The target is an acetyltransferase of the GNAT family from Anaeroplasma, possibly just one domain of the protein.

Target sequence: MIKHIKLNQDNLAFAIEVQREIFPYDDATKKYTEMVNGENDNNYFLVYNGDECIGVSGLAHYGADVEDGFLGWFGILPKYRRLGLGSEALRLLDETARDLGYRRMRVIFNTETGFPGAKTFLKVNGYTAESYQCPRDRVSLSGNYAILSRSLYNEPCEPWNNRNLHLTEEEK

The binder is a nanobody, numbered sequentially along its chain rather than by an antibody scheme.

Starting sequence: QVQLVESGGGLVQAEGSLRLSCLVSGDTSSKSVLGWYRQAPGKQREFVARIASTGYKFYADSVRGRFTISKDNSKKTLYLQMGSLQPEDTAVYYCRLTPLTHYWGQGTQVTVSS

A model of the two together, with the target as the first chain:
Amino acid sequence: MIKHIKLNQDNLAFAIEVQREIFPYDDATKKYTEMVNGENDNNYFLVYNGDECIGVSGLAHYGADVEDGFLGWFGILPKYRRLGLGSEALRLLDETARDLGYRRMRVIFNTETGFPGAKTFLKVNGYTAESYQCPRDRVSLSGNYAILSRSLYNEPCEPWNNRNLHLTEEEK
Amino acid sequence: QVQLVESGGGLVQAEGSLRLSCLVSGDTSSKSVLGWYRQAPGKQREFVARIASTGYKFYADSVRGRFTISKDNSKKTLYLQMGSLQPEDTAVYYCRLTPLTHYWGQGTQVTVSS
């Protein structure tokens, strides 16, 4: 049975190690530490299958768009990447997002530097892409981005429509 | 059938306090998420606060530190404690039950005079 363990002071160091193994060029240390210290409202988790940690998961929101849950960081450790575990973890994240009051799931994806397998995985799991070009967002000025989205309920998924995310250089 | 009945609104001077209540009746899931939204004249409805089924609380930046959301499951009641009220907090306040987005209460008017 796959479950979430929310990050806390006791598991923070371990979570950073797991995250770094999954994302060797994208360090979550600052954001994880801020959440554990109560300095942001994001939700970050270790993902367990029984007694074994298999990866990391998380949800963020931006500004006044509090019903839109953005995935990040979400990934499965290489040694556990086999049939169904990624999709099972995503289903668990959907349930967690509903419990937290989100209505839509979204992902920011860099189309030039992003890993194509991740985009394909999201599309297979029902996400629909739209381009992201916001003049006031520094990340959109430096590259090509997409937002992938899916509704958590039986309702249309409103497009992001280039609303500003206010991303920093470290979030791109 | 689910009903949401807001109460506790009124006229208050700036820097004052009010406590809003929302009585939830009917068949609801224990995983339901309850929240407060508000709508000022001529403006779009905006999020104020919500409390997740796990107890985790979310606040709009404009009210963080001034408003407190809570619930009492035995009384099936959602509360919004509003402190340090300002004229810009003037609005009709609505409670909402997620996932039932079509279930809005009739709202309760809060008017903050300067």
């Amino acid at each position: 049975m796959i479950k979430h363990i929310k990050l806390n002071q006791d598991n923070l160091a371990f979570a950073i190690e797991v995250q770094r193994e999954i994302f060797p060029y994208d360090d979550a240390t600052k954001k994880y530490t801020e959440m554990v210290n109560g300095e942001n409202d994001n939700n970050y988790f270790l993902v367990y299958n029984g007694d074994e940690c298999i990866g990391v998961s998380g949800l963020a929101h931006y500004g006044a768009d509090v019903e839109d849950g953005f995935l990040g960081w979400f990934g499965i450790l290489p040694k556990y990447r086999r049939l169904g575990l990624g999709s099972e973890a995503l289903r668990l994240l959907d349930e967690t997002a509903r419990d937290l009051g989100y209505r839509r799931m979204r992902v920011i994806f860099n189309t030039e530097t992003g890993f194509p397998g991740a985009k394909t995985f999201l599309k297979v799991n029902g996400y629909t892409a739209e381009s992201y070009q916001c003049p006031r967002d520094r990340v959109s000025l430096s590259g090509n981005y997409a937002i992938l989205s899916r509704s958590l309920y039986n309702e249309p998924c409103e497009p992001w429509n280039n609303r500003n995310l206010h991303l920093t250089e470290e979030e791109k | 059938q689910v009903q949401l009945v807001e109460s506790g609104g009124g006229l208050v001077q700036a820097e004052g306090s009010l406590r809003l209540s929302c009585l939830v009746s009917g068949d609801t899931s224990s995983k339901s998420v309850l929240g407060w939204y508000r709508q000022a004249p001529g403006k779009q409805r905006e999020f104020v606060a919500r409390i997740a089924s796990t107890g985790y609380k979310f606040y709009a930046d404009s009210v963080r530190g001034r408003f407190t959301i809570s619930k009492d499951n035995s009384k099936k009641t959602l509360y919004l404690q509003m402190g340090s009220l300002q004229p810009e907090d003037t609005a009709v306040y609505y409670c909402r039950l997620t996932p039932l987005t079509h279930y809005w209460g009739q709202g309760t008017q809060v008017t903050v005079s300067s």

The site on the target centres on a helix end (Asp99, Leu100) and the loop after it (Gly101 to Arg103), with Asp41, Val66, Glu67 and Tyr153 in neighbouring loops. The nanobody meets it with all three binding loops (CDRs) and part of its framework. Every structure and outcome here is a computer prediction, and none is a laboratory measurement.

What happens with S32N in CDR1 and R96K in CDR3? The pair is expected to give a stronger binder and is carried forward. Neither residue at binder position 32 holds a steady contact. Arg96 forms a salt bridge with target Glu67 but lies near the positive target Arg103, whereas Lys96 keeps the bridge without that close approach. Less repulsion is a plausible explanation, though the two substitutions are not tested apart.

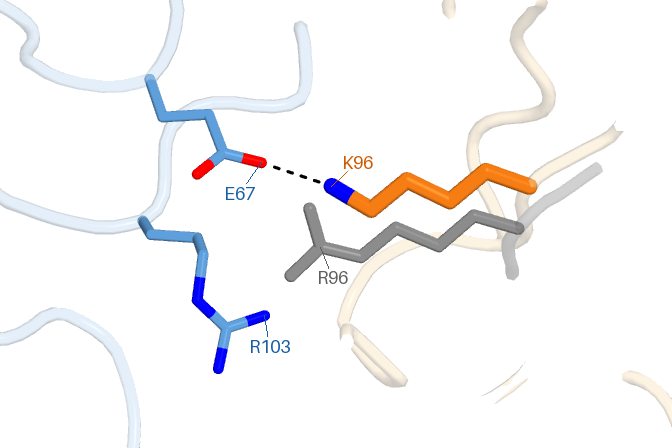
R96K beside target Glu67 and Arg103, with the old side chain gray, the new one orange and target residues blue. These views use one predicted model apiece and draw its polar contacts as dashes; some don't hold up in repeat predictions, and the text doesn't count them.

How does K31N in CDR1 fare? This variant is expected to be a much weaker binder than the best design so far. Binder Lys31 forms salt bridges with target Glu95 and Asp99, and with asparagine there the complex cannot be modelled reliably. A shorter, neutral side chain probably serves this acidic helix surface poorly.

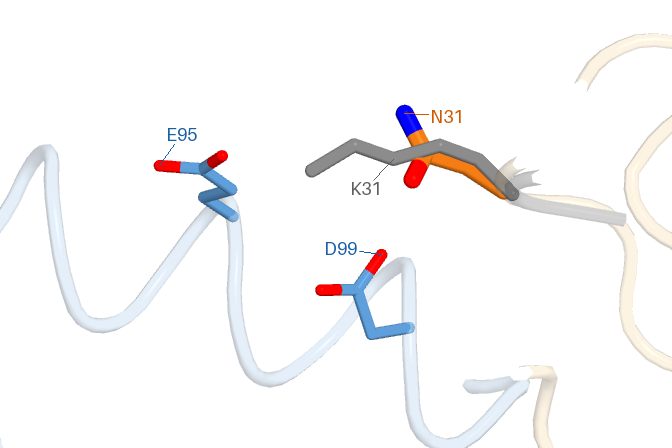
K31N, overlaid on the earlier pose, near target Glu95 and Asp99.

What about P99V and T101D, both in CDR3? A much weaker binder is expected, and the pair is dropped. Binder Pro99 hydrogen-bonds through its backbone to target Arg103 and rests against Tyr153, while binder Thr101 only grazes Arg103. Aspartate might seem a natural partner for arginine, but the variant has no dependable placement. Either substitution could be disturbing the loop.

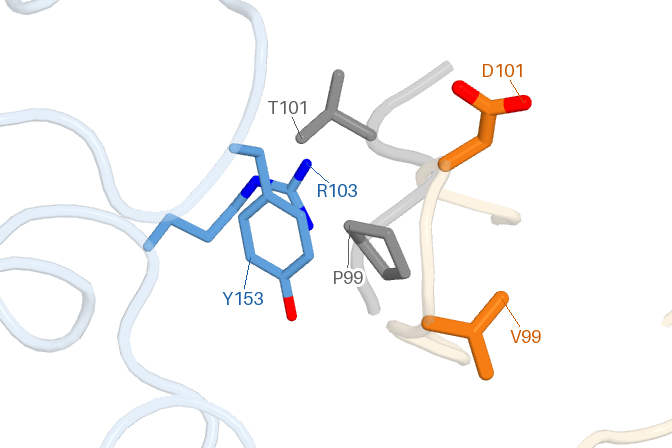
P99V and T101D with target Arg103 and Tyr153.

How does the design respond to R50H in CDR2 and Y59L just beyond it? It is expected to become a much weaker binder, so neither is kept. Binder Arg50 hydrogen-bonds to the backbone of target Val66 and Leu100 and lies against Gly101, while binder Tyr59 merely brushes target Asp41. The variant's position is uncertain. Histidine is probably too short to span both backbone sites, although Y59L may contribute.

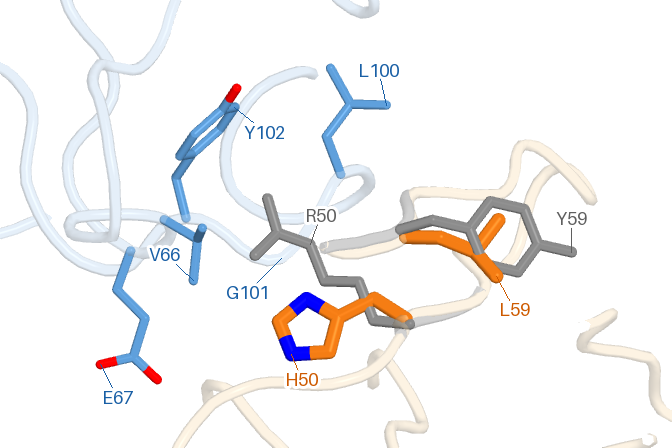
R50H and Y59L, overlaid on the earlier pose, with target Val66, Glu67, Leu100 and Gly101.

What comes of K31L in CDR1 with T101S in CDR3? Again the expectation is a much weaker binder, and the best design so far stands. Leucine cannot reproduce the salt bridges from binder Lys31 to target Glu95 and Asp99, while serine replaces a threonine that hardly reaches target Arg103. No reliable complex emerges. Given K31N, the lost charge is the likelier cause.

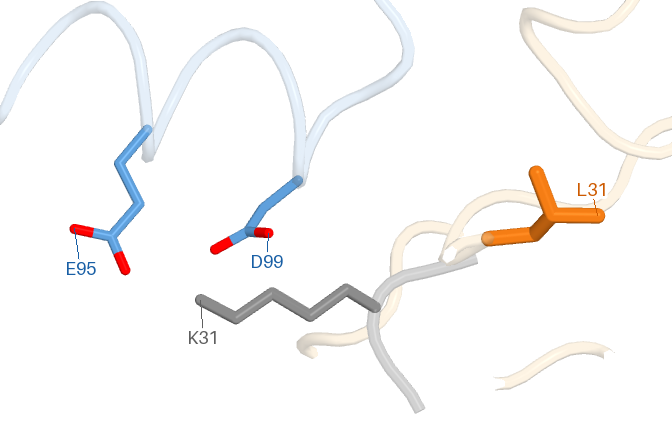
K31L, overlaid on the earlier pose, near target Glu95 and Asp99.

What do L100A and H102P do in CDR3? Together they are expected to make a stronger binder, and both are kept. Binder Leu100 only skims target Arg103, and His102 has no steady contact. Afterwards, Ala100 makes a backbone hydrogen bond to Arg103 and sits against target Tyr153, while Pro102 leans on Arg103. A smaller side chain and a stiffening proline may jointly seat the loop better.

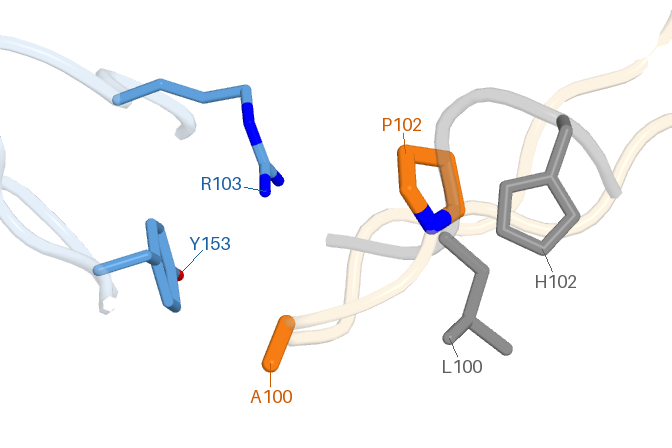
L100A and H102P by target Arg103 and Tyr153, with the old binder overlaid on the new pose.

Where do V33E in CDR1 and P99R in CDR3 lead? The result is expected to be a much weaker binder and is set aside. Binder Val33 rests on target Gly101, and binder Pro99 makes its backbone bond to target Arg103. The variant cannot be placed with confidence. Glutamate may be unwelcome at a close nonpolar contact, and the new arginine may repel Arg103, but the trial cannot separate these effects.

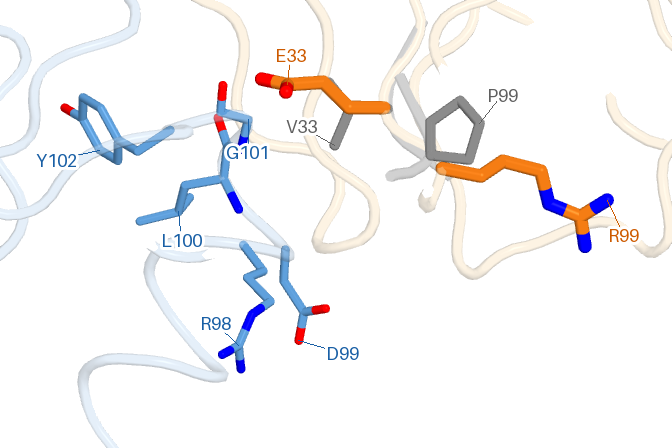
V33E and P99R, overlaid on the earlier pose, with target Arg98 to Tyr102.

What is the effect of V33A in CDR1 with A100S in CDR3? A much weaker binder is the expected result, so both are discarded. Alanine shortens the binder side chain that covers target Gly101. Serine adds a hydroxyl where binder Ala100 meets target Tyr153 and bonds to Arg103. No trustworthy pose remains to inspect, but either change could spoil a snug nonpolar fit.

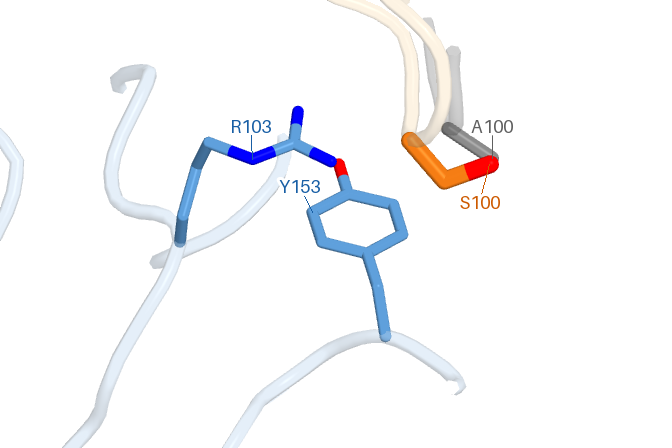
A100S, overlaid on the earlier pose, with target Arg103 and Tyr153.

How does K57I in CDR2 compare? It is expected to be a weaker binder and is not kept. Binder Lys57 has no steady target contact, and isoleucine just brushes target Asp41. Binder Lys31 even regains a salt bridge to target Glu95, so the contacts do not explain the decline.

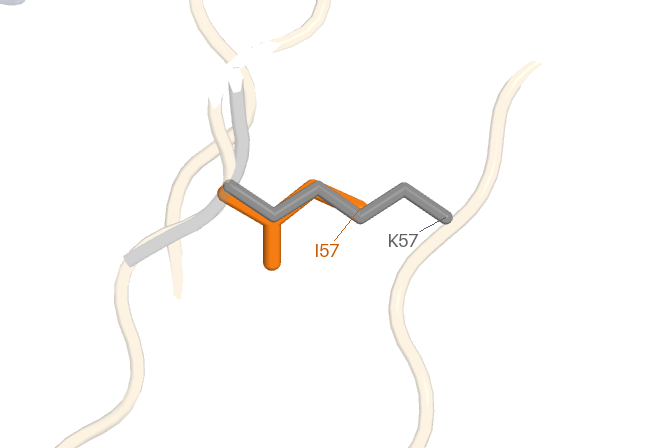
K57I, with no target residue close enough to be drawn.

What follows from K31Y in CDR1 and Y59N beside CDR2? This design is expected to be a much weaker binder, and it goes no further. Binder Lys31 only grazes target Asp99 at this stage, and tyrosine makes no steady contact. Asn59 turns Tyr59's faint touch on target Asp41 into a backbone hydrogen bond. These contacts do not account for the drop, though it matches the earlier losses of charge at position 31.

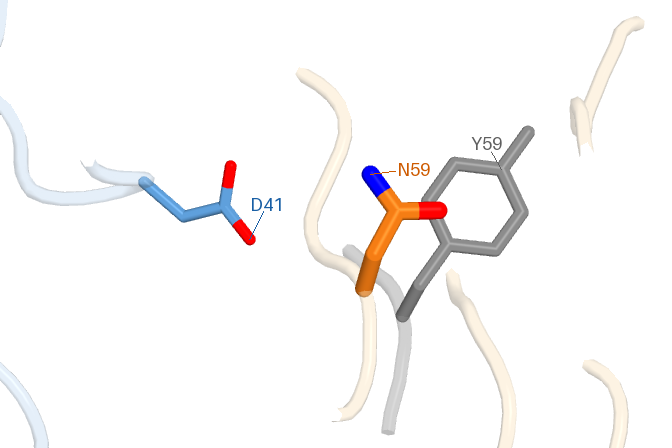
Y59N beside target Asp41.

What does P99G do in CDR3? The variant is expected to be a stronger binder and becomes the best design so far. Binder Gly99 keeps proline's backbone hydrogen bond to target Arg103. Binder Thr98 gains a hydrogen bond to that arginine, while Ala100 loses its own. Glycine's flexibility and lack of a side chain may let the loop settle more comfortably around Arg103.

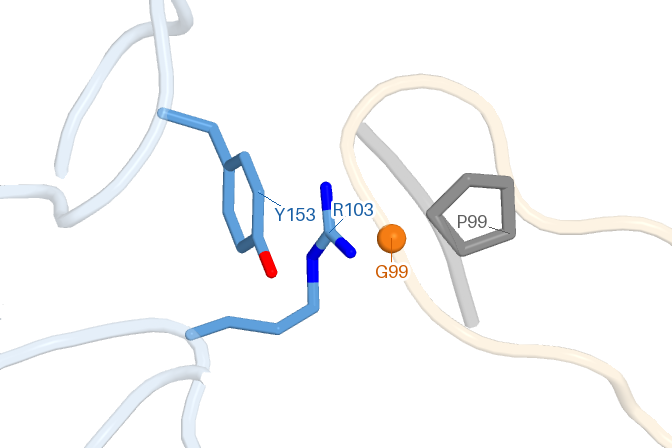
P99G with target Arg103 and Tyr153.

What about T28V in CDR1 and F58L in CDR2? A stronger binder is expected, and both are carried forward. Binder position 28 has no steady contact before or after. Phe58 lies against target His61 and Leu100, whereas Leu58 nestles against target Asp41, His61 and Val66. Binder Lys31 also settles onto target Asp99. Leucine may fit this patch better than a flat ring, though T28V could contribute indirectly.

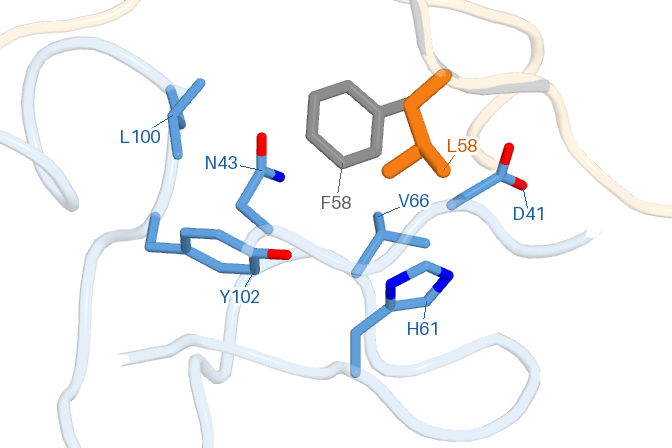
F58L among target Asp41, His61, Val66 and Leu100.

How do L58F in CDR2 and G99L in CDR3 turn out? They are expected to yield a much weaker binder and are dropped. Binder Phe58 returns to target His61 and Leu100, leaving Asp41 and Val66. Binder Leu99 keeps the backbone bond to target Arg103, and Ala100 regains its own. However, binder Lys31 and Val33 lose their packing on target Asp99 and Leu100, respectively. The added bulk at either position may shift the nanobody on the helix.

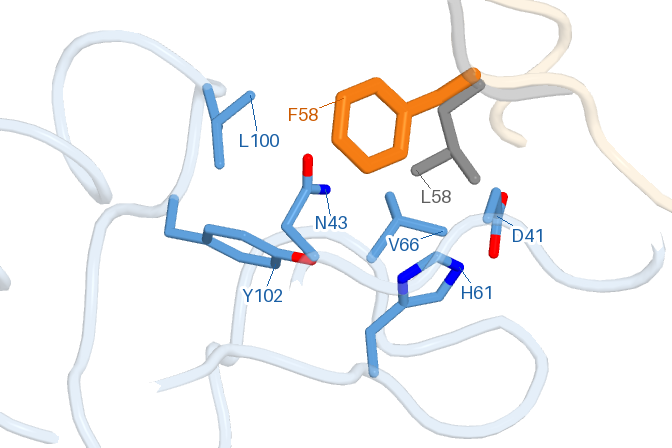
L58F among target Asp41, His61, Val66 and Leu100.

What happens with R50F in CDR2 and K96R in CDR3? The expectation is a much weaker binder, so neither stays. Phenylalanine cannot supply binder Arg50's hydrogen bonds to the backbone of target Val66 and Leu100. Arginine could still pair with target Glu67 as Lys96 does, but no reliable complex is predicted. Since the starting design accommodates Arg96, losing Arg50 is the likelier problem.

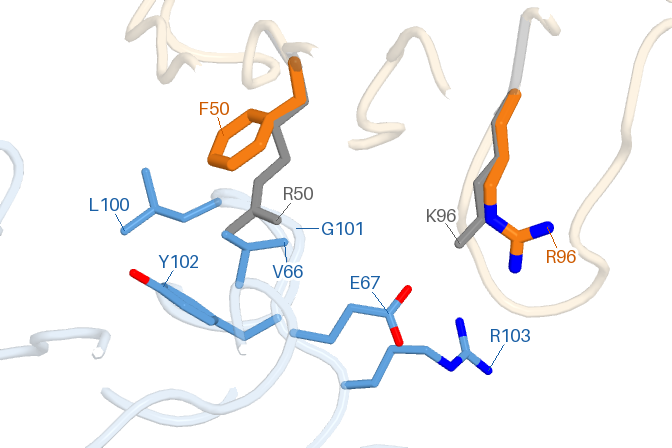
R50F and K96R, overlaid on the earlier pose, with target Val66, Glu67, Leu100 and Arg103.

What comes of Y56G in CDR2 with G99P in CDR3? This pair is expected to give a weaker binder and is not adopted. Binder Tyr56 hydrogen-bonds to the backbone of target Asp41 and lies against Asp41, Asn43 and Leu100, whereas glycine only skims Leu100. Binder Pro99 loses Gly99's bond to target Arg103, and Val33 slips off target Asp99 and Leu100. Binder Tyr59 gains a backbone bond to Asp41, apparently too little to compensate. Both substitutions may share the cost.

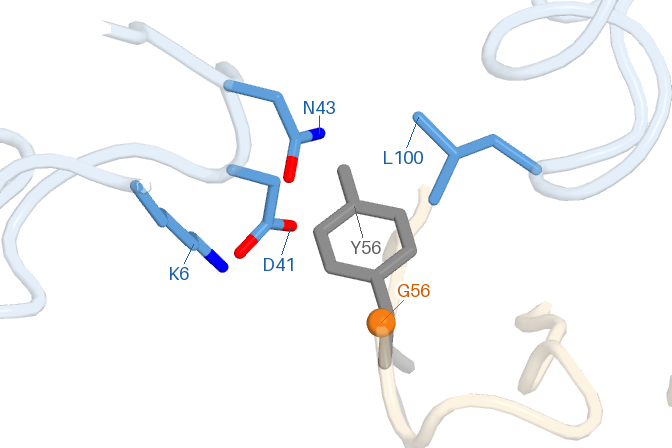
Y56G with target Lys6, Asp41, Asn43 and Leu100.

The best design overall carries T28V, S32N, F58L, R96K, P99G, L100A and H102P. Its interface is confidently modelled, and it is expected to be a much stronger binder than the starting nanobody.

Final sequence: QVQLVESGGGLVQAEGSLRLSCLVSGDVSSKNVLGWYRQAPGKQREFVARIASTGYKLYADSVRGRFTISKDNSKKTLYLQMGSLQPEDTAVYYCKLTGATPYWGQGTQVTVSS

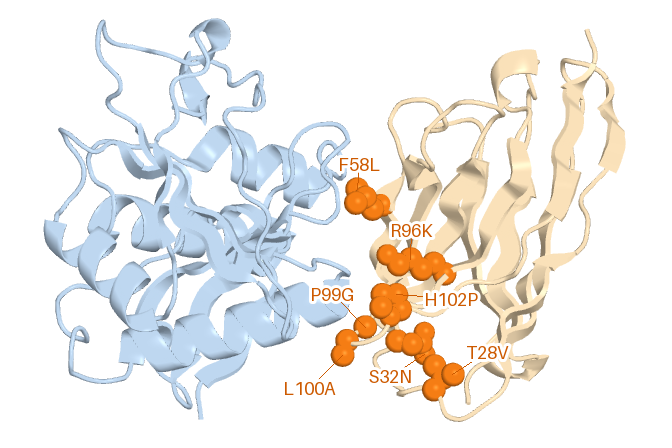
The final complex, with the target pale blue, the binder pale orange and side chains that differ from the start as orange spheres.

For this target, the predictions favor positive binder side chains facing its acidic residues: Lys31 at Asp99, Lys96 at Glu67 and framework Arg64 at Asp41. They also favor a long hydrogen-bond donor, binder Arg50, reaching the backbone of target Val66 and Leu100. Binder Val33, Ala52 and Tyr56 cover target Leu100, with Tyr56 also bonding to Asp41, while binder Leu58 and Phe47 pack against Val66. Framework Tyr37 adds a hydrogen bond to target Glu67, although it, Phe47, Ala52 and Arg64 are never varied. Around target Arg103 and Tyr153, the preference is for a compact CDR3, with Thr98 and Gly99 hydrogen-bonding to the arginine and Ala100 against the tyrosine.

The predictions argue most clearly against removing the charge at binder position 31. With less certainty, because those substitutions come in pairs, they also disfavor replacing binder Arg50, Val33 or Tyr56, and putting bulk or charge at binder position 99.